# Designing a minibinder against a SUKH-4 family immunity protein

The target is a SUKH-4 family immunity protein: MNDDQIAEGLAPLVPIGLEDIPLDGNWLEPPFNNDESGRAVIFNDGDFQFVAVNRSTGAVYCVCEDDESLMASSLAQLVDIATVWGAIDRDSVGPEDDDADFAKVAIDFEQRLKKIDPAAARPNEFWSLYAEELSNSS

Starting binder: LRELMAEIARRMRREARRRGVRTNEEFVALFREFRAEFVAEALARGEPDPVRPRRLFRLLQRPLRREILQ

The two are predicted to dock like this:
Amino acid sequence: MNDDQIAEGLAPLVPIGLEDIPLDGNWLEPPFNNDESGRAVIFNDGDFQFVAVNRSTGAVYCVCEDDESLMASSLAQLVDIATVWGAIDRDSVGPEDDDADFAKVAIDFEQRLKKIDPAAARPNEFWSLYAEELSNSS
Amino acid sequence: LRELMAEIARRMRREARRRGVRTNEEFVALFREFRAEFVAEALARGEPDPVRPRRLFRLLQRPLRREILQ
């Protein structure tokens, strides 16, 4: 995948949908720099963490220092997952929202995640951990 | 593990106030310290490897940065 194909894949999330992804930093524009493996860096938070797209497979990873987790198997799957996540009323699932059924919301999100991208739904991958956080919000 | 994470986050917030953390560089340095402490304590309490606690603590990076820096 070249930079134009990556930008086209992300276009449904630009500009508002990218803010729904629960990362704090800078979403980057083409031309994308490459990481040490030749993956396109589409987000960074200084040197602490970044998001990389595998140009051969389209898989998207969140890289934090010496650890990485799968965000999506493709840009299209990332768009679908981020759209589902963004549709969750985050104010209603906050720690001070007494009316939210966090367990039900988390089960629904995890089921949708598995349907969109089974690989991203494996234990301890990026979105699976956010599904756990949702279910354990107090 | 969740109770431990909440306790370590409280300690991190106190230490940020004590040090007067104001910049992102100071925040990241502090975050690395407390993530390491959380992982070490999680392993001491029976967590089988460091991957899960490291990834869990990373989920706090955004809310802690927003609270501590503004």
């Amino acid at each position: 995948m070249n930079d134009d194909q990556i930008a086209e894949g992300l276009a449904p999330l630009v500009p508002i949908g990218l803010e729904d992804i629960p990362l704090d930093g800078n979403w980057l524009e083409p031309p994308f720099n490459n990481d040490e493996s030749g993956r396109a860096v589409i987000f960074n938070d200084g040197d602490f963490q970044f998001v990389a797209v595998n140009r051969s497979t389209g898989a998207v990873y969140c890289v934090c220092e010496d650890d990485e987790s799968l965000m999506a198997s493709s840009l299209a799957q990332l768009v679908d997952i981020a759209t589902v996540w963004g549709a969750i009323d985050r104010d209603s699932v906050g720690p001070e929202d007494d009316d939210a059924d966090f367990a039900k919301v988390a089960i629904d999100f995890e089921q949708r995640l598995k349907k969109i991208d089974p690989a991203a739904a494996r234990p301890n991958e990026f979105w699976s951990l956010y599904a756990e956080e949702l279910s354990n919000s107090s | 593990l969740r109770e431990l994470m909440a306790e370590i986050a409280r300690r991190m917030r106190r230490e940020a106030r004590r040090r007067g953390v104001r910049t992102n560089e100071e925040f990241v340095a502090l975050f690395r310290e407390f993530r390491a402490e959380f992982v070490a304590e999680a392993l001491a309490r029976g967590e089988p490897d460091p991957v899960r606690p490291r990834r869990l603590f990373r989920l706090l990076q955004r809310p802690l940065r927003r609270e501590i820096l503004q």

All structures and binding outcomes here are computed, not measured.

## 1. R2→W/V51→T

The starting binder is our first template, the design each mutant is built on and compared with. Its R2, in helix 1, forms a salt bridge with target E133 and touches N136; its V51, in helix 3, grazes target D67.

Predicted affinity increases, and this mutant becomes the template. W2 lies against target E132, E133 and N136, while T51 remains marginal. The broad indole ring probably covers more surface, though neither change is tested alone.

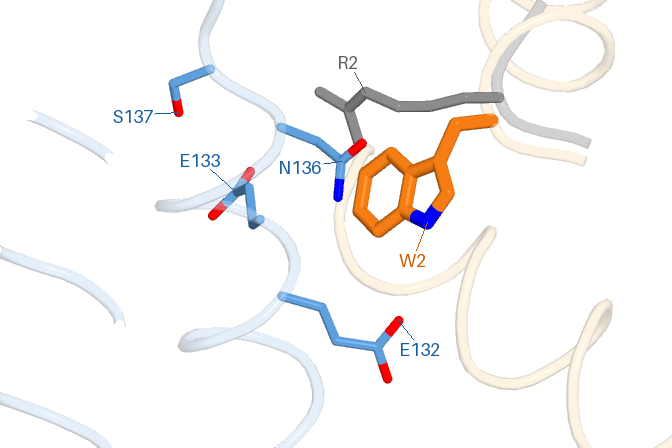
R2→W beside target E132, E133 and N136, with the old side chain gray, the new orange and target residues blue. In every panel, a dashed line is a polar contact in that particular model; only those that persist from model to model count as bonds in the text.

## 2. R58→V

In helix 3, binder R58 hydrogen-bonds to target S69. The binder bearing R58→V is predicted to engage less tightly than the template does. Valine touches target C64 but loses the hydrogen bond, and may be too short to compensate.

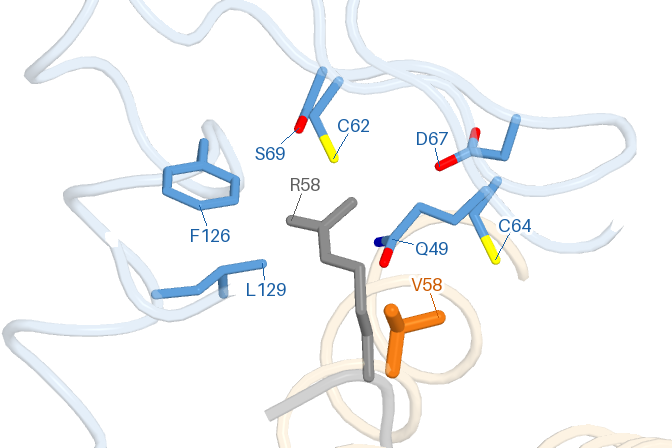
R58→V near target C64 and S69.

## 3. R62→Y

Binder R62, in helix 3, pairs with target D24, touches P22 and hydrogen-bonds to the backbone of I21 and L23. This mutant is expected to bind about as well as the template, which stays. Tyrosine rests against target L23 and D24, suggesting that packing can replace polar bonds here.

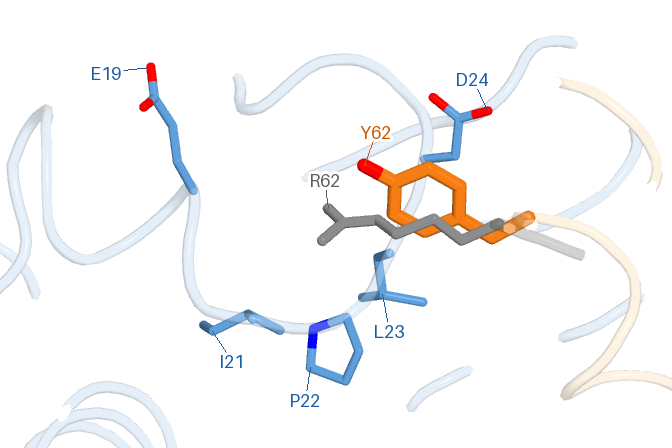
R62→Y beside target P22, L23 and D24.

## 4. L59→E/R62→V

Binder L59, in helix 3, sits against target L129 and Y130, while binder R62 holds the target's D24 loop. Predicted affinity decreases.

E59 keeps leucine's neighbors and bonds to the target Y130 backbone, but approaches the like-charged E133. V62 touches target L23 and D24 without a salt bridge. Repulsion is a plausible cost, although either change could contribute.

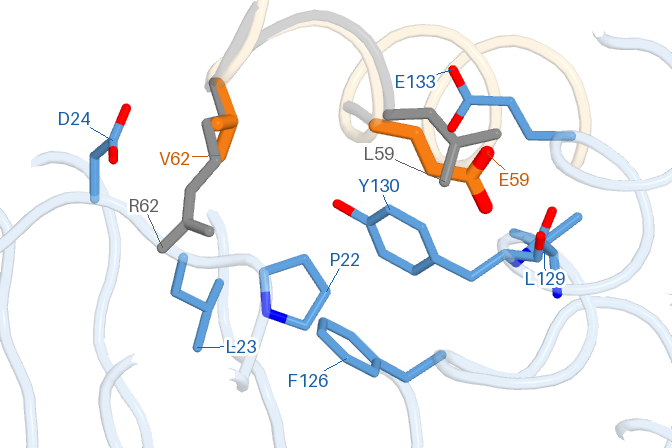
L59→E/R62→V with target D24, L129, Y130 and E133.

## 5. N24→Q/R65→M

Two binder residues share target D45: N24 in helix 2 through a hydrogen bond, and R65 in helix 3 through a salt bridge. This mutant is predicted to engage far less tightly than the template does.

No reliable bound arrangement emerges. Removing the positive charge facing D45 may matter, but its effect cannot be separated from lengthening the amide.

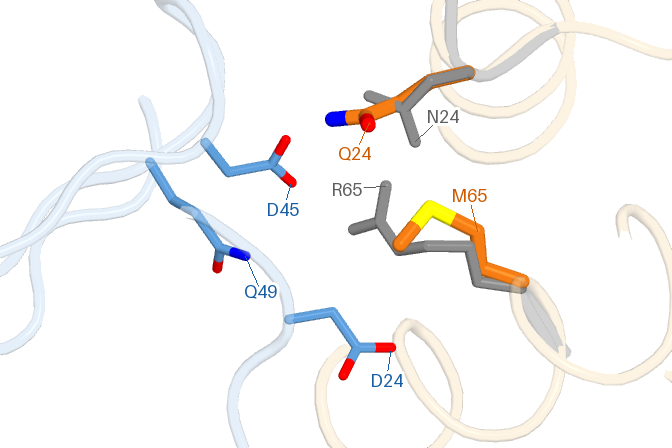
N24→Q/R65→M laid onto the template's pose, near target D24, D45 and Q49.

## 6. R52→Y/R54→K

In helix 3, binder R52 hydrogen-bonds to target N124 and pairs with E132; binder R54 pairs with target D67. Modelling suggests this mutant should bind about as well as the template, so neither change is kept.

Y52 lies against target N124 and L129 and hydrogen-bonds to E132, while K54 pairs with target D66. Both appear to offer comparable substitute contacts.

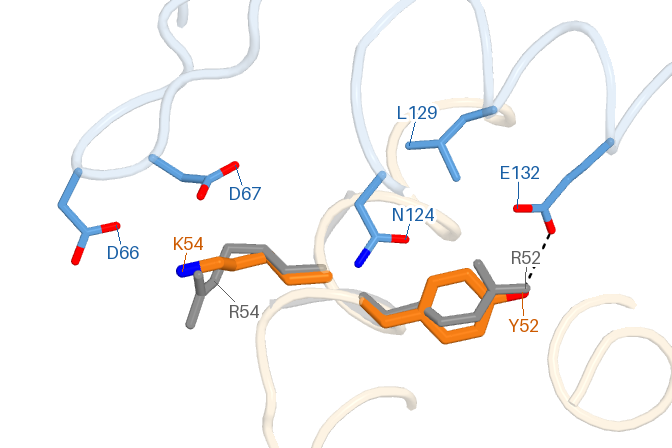
R52→Y/R54→K with target D66, D67, N124 and E132.

## 7. R32→N

From helix 2, binder R32 leans on target F48 and forms a salt bridge with E65. The mutant's computed affinity decreases. Asparagine makes no lasting contact, probably because it lacks both arginine's reach and its charge.

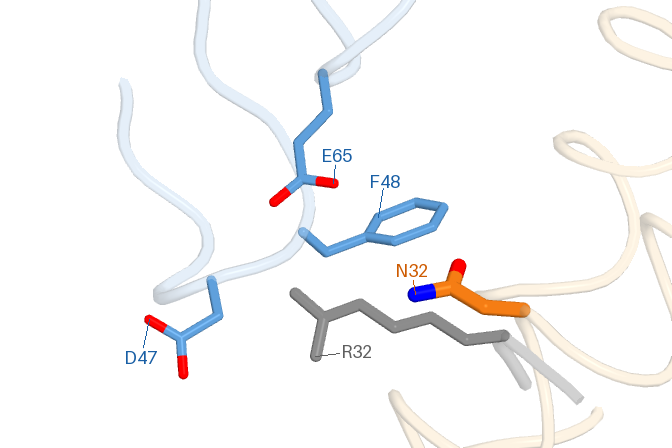
R32→N near target F48 and E65.

## 8. W2→R/R55→H

Binder W2 covers target E132, E133 and N136. Binder R55, in helix 3, pairs with target D67 and E125 and bonds to the backbone of E68 and N124. The binder bearing both changes is predicted to engage far less tightly than the template does.

R2 pairs with target E132 and E133, but H55 touches only target L129. Histidine, shorter and mostly neutral, seems unable to sustain arginine's network; losing tryptophan may add to the cost.

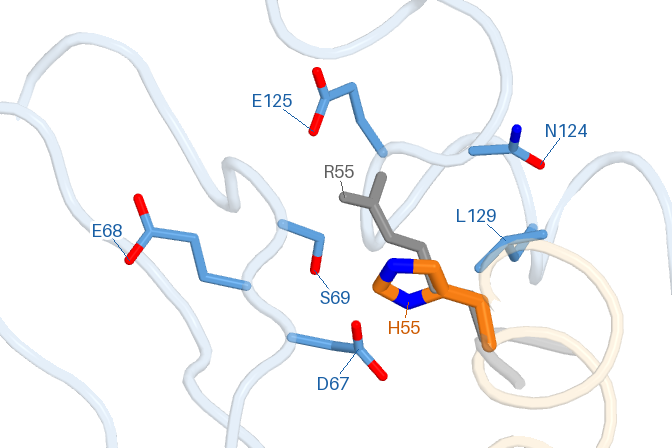
R55→H among target D67, E68, N124, E125 and L129.

## 9. R35→L

Binder R35, in helix 2, touches target F48 and pairs with E65. This mutant is expected to bind about as well as the template, which is retained. Leucine has no persistent target contact, so this salt bridge looks dispensable, perhaps because binder R32 also serves E65.

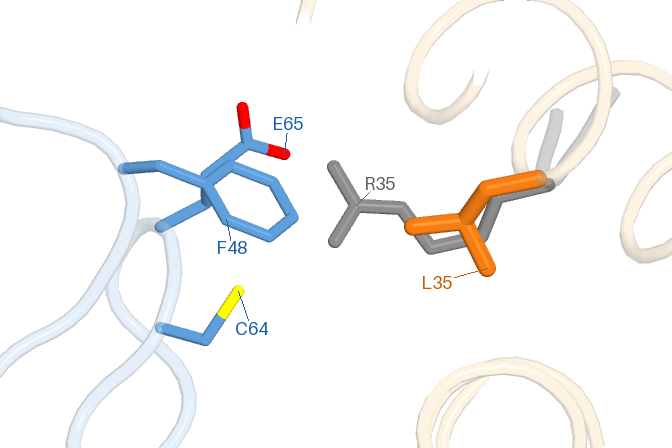
R35→L near target F48, C64 and E65.

## 10. R52→E/L59→F

Binder R52 links target N124 and E132, and binder L59 meets target L129 and Y130. Predicted affinity falls sharply, and the mutant cannot be placed reliably on the target. Glutamate may repel E132, and phenylalanine may crowd leucine's site, but their shares are unknown.

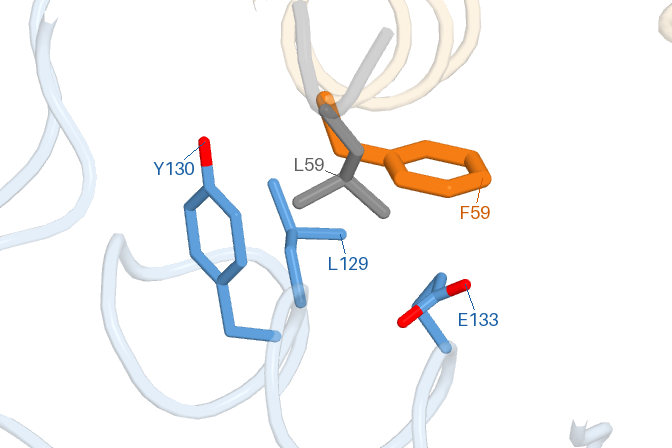
L59→F with target L129, Y130 and E133.

## 11. L59→D

Here binder L59, the partner of target L129 and Y130, changes alone. The mutant is predicted to engage far less tightly than the template does, and yields no dependable model of the complex. Aspartate likely sacrifices hydrophobic packing while placing a poorly solvated charge near target E133.

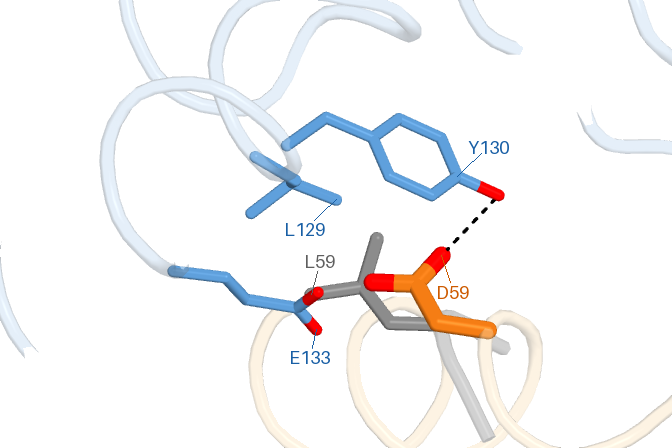
L59→D with target L129, Y130 and E133.

## 12. R52→N/L59→N

Asparagine replaces both binder R52, which contacts target N124 and E132, and binder L59, which contacts target L129 and Y130. This mutant is expected to bind much less tightly than the template.

N52 keeps target N124 but loses the salt bridge; N59 keeps leucine's partners and adds a backbone hydrogen bond to Y130. The lost charge and a polar amide against a hydrophobic surface could both be costly.

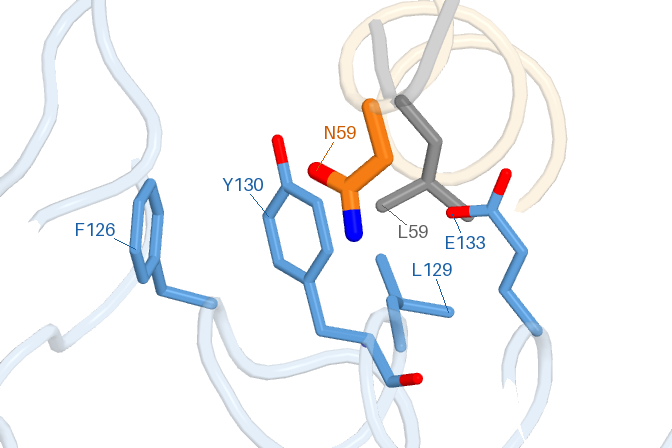
L59→N near target L129 and Y130.

## 13. R52→G

This change removes the binder side chain that spans target N124 and E132. Computed affinity decreases greatly. Glycine only brushes N124, and binder L56 leaves target L129.

Since tyrosine is tolerated in mutant 6, the position probably needs a large side chain reaching E132 more than a positive charge. Glycine may also loosen helix 3.

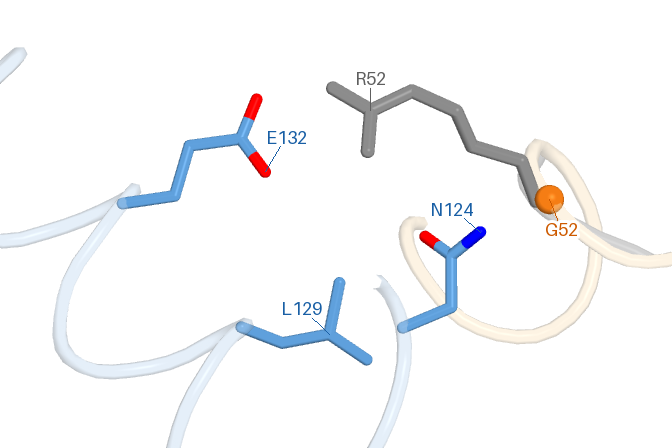
R52→G near target N124, L129 and E132.

## 14. R32→K/R35→Y

Both binder arginines touch target F48 and pair with E65. The binder bearing these changes is predicted to engage less tightly than the template does.

K32 keeps target F48 but pairs with D47, while Y35 only skims target C64 and E65. Leaving E65 without either salt bridge is a likely explanation.

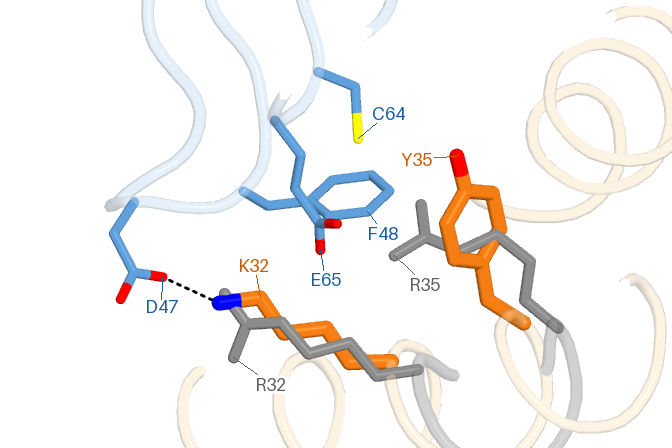
R32→K/R35→Y with target D47, F48, C64 and E65.

## 15. R45→Q/R58→M

Binder R45, in helix 2, has no stable target contact; binder R58 hydrogen-bonds to target S69. This mutant is expected to bind more tightly than the template, and replaces it.

Q45 stays off the interface, while M58 settles against target F48 and C64. A long, flexible hydrophobic chain plausibly fills space that valine cannot, although a contribution from Q45 is not excluded.

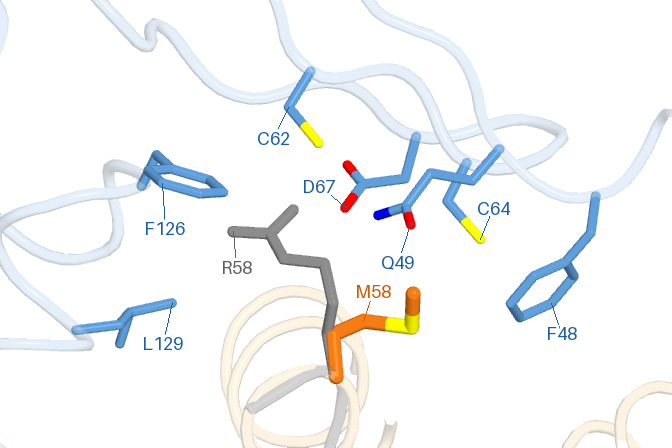
R58→M near target F48, C64 and F126.

## 16. Q61→Y

Binder Q61, in helix 3, hydrogen-bonds to target Q49. Predicted affinity increases, and Y61 joins the template.

The tyrosine lies against target F48, and binder R65 gains a bond to the target D24 backbone. Aromatic packing seems to help outweigh the hydrogen bonds lost at binder positions 24, 61 and 62.

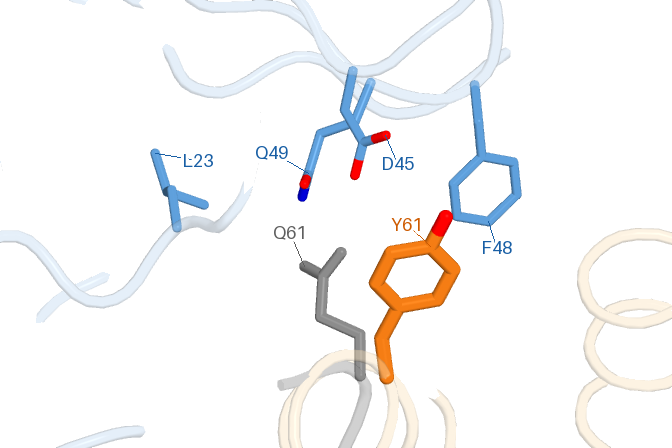
Q61→Y beside target F48 and Q49.

## 17. W2→Y/M58→R

Binder W2 covers target E132, E133 and N136, and binder M58 meets target F48 and C64. This mutant is predicted to engage less tightly than the template does.

Y2 hydrogen-bonds to target E132 but loses E133. R58 bonds to target Q49 and touches C64 and F126, while target F48 loses contact with binder positions 28, 32 and 58. Reduced packing at either site could explain the result.

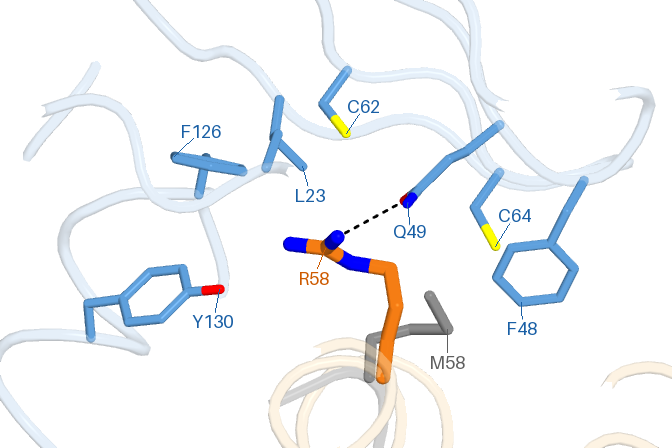
M58→R among target F48, Q49, C64 and F126.

## What the target wants

The best design carries R2→W/R45→Q/V51→T/R58→M/Q61→Y. Its interface is modelled with confidence, and its predicted binding is far better than the starting binder's.

Final sequence: LWELMAEIARRMRREARRRGVRTNEEFVALFREFRAEFVAEALAQGEPDPTRPRRLFMLLYRPLRREILQ

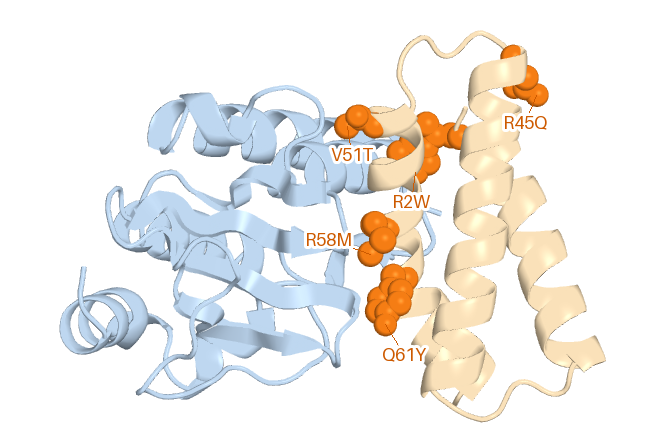
The final complex, with the target pale blue, the binder pale orange and side chains that differ from the start as orange spheres.

The predictions favor a binder whose helix 3 combines hydrophobic packing with long, basic side chains. Leucine suits binder position 59, against target L129 and Y130. Methionine at 58 and tyrosine at 61 join binder V28, F31 and R32 around target F48. From helix 1, tryptophan at 2 covers target E132, E133 and N136.

For the acidic surface, the favored binder keeps R32 for target E65, R55 for target D67 and E125, and R65 for target D45, though the last two are tested only in double mutants. Binder position 52 appears to need a large hydrogen-bonding side chain, such as arginine or tyrosine. Other salt bridges look replaceable: binder position 35 accepts leucine, and 62 accepts tyrosine.

The predictions disfavor acidic or small polar residues at binder position 59, short side chains at 32, 52 and 58, and changes that dismantle the network around binder R55.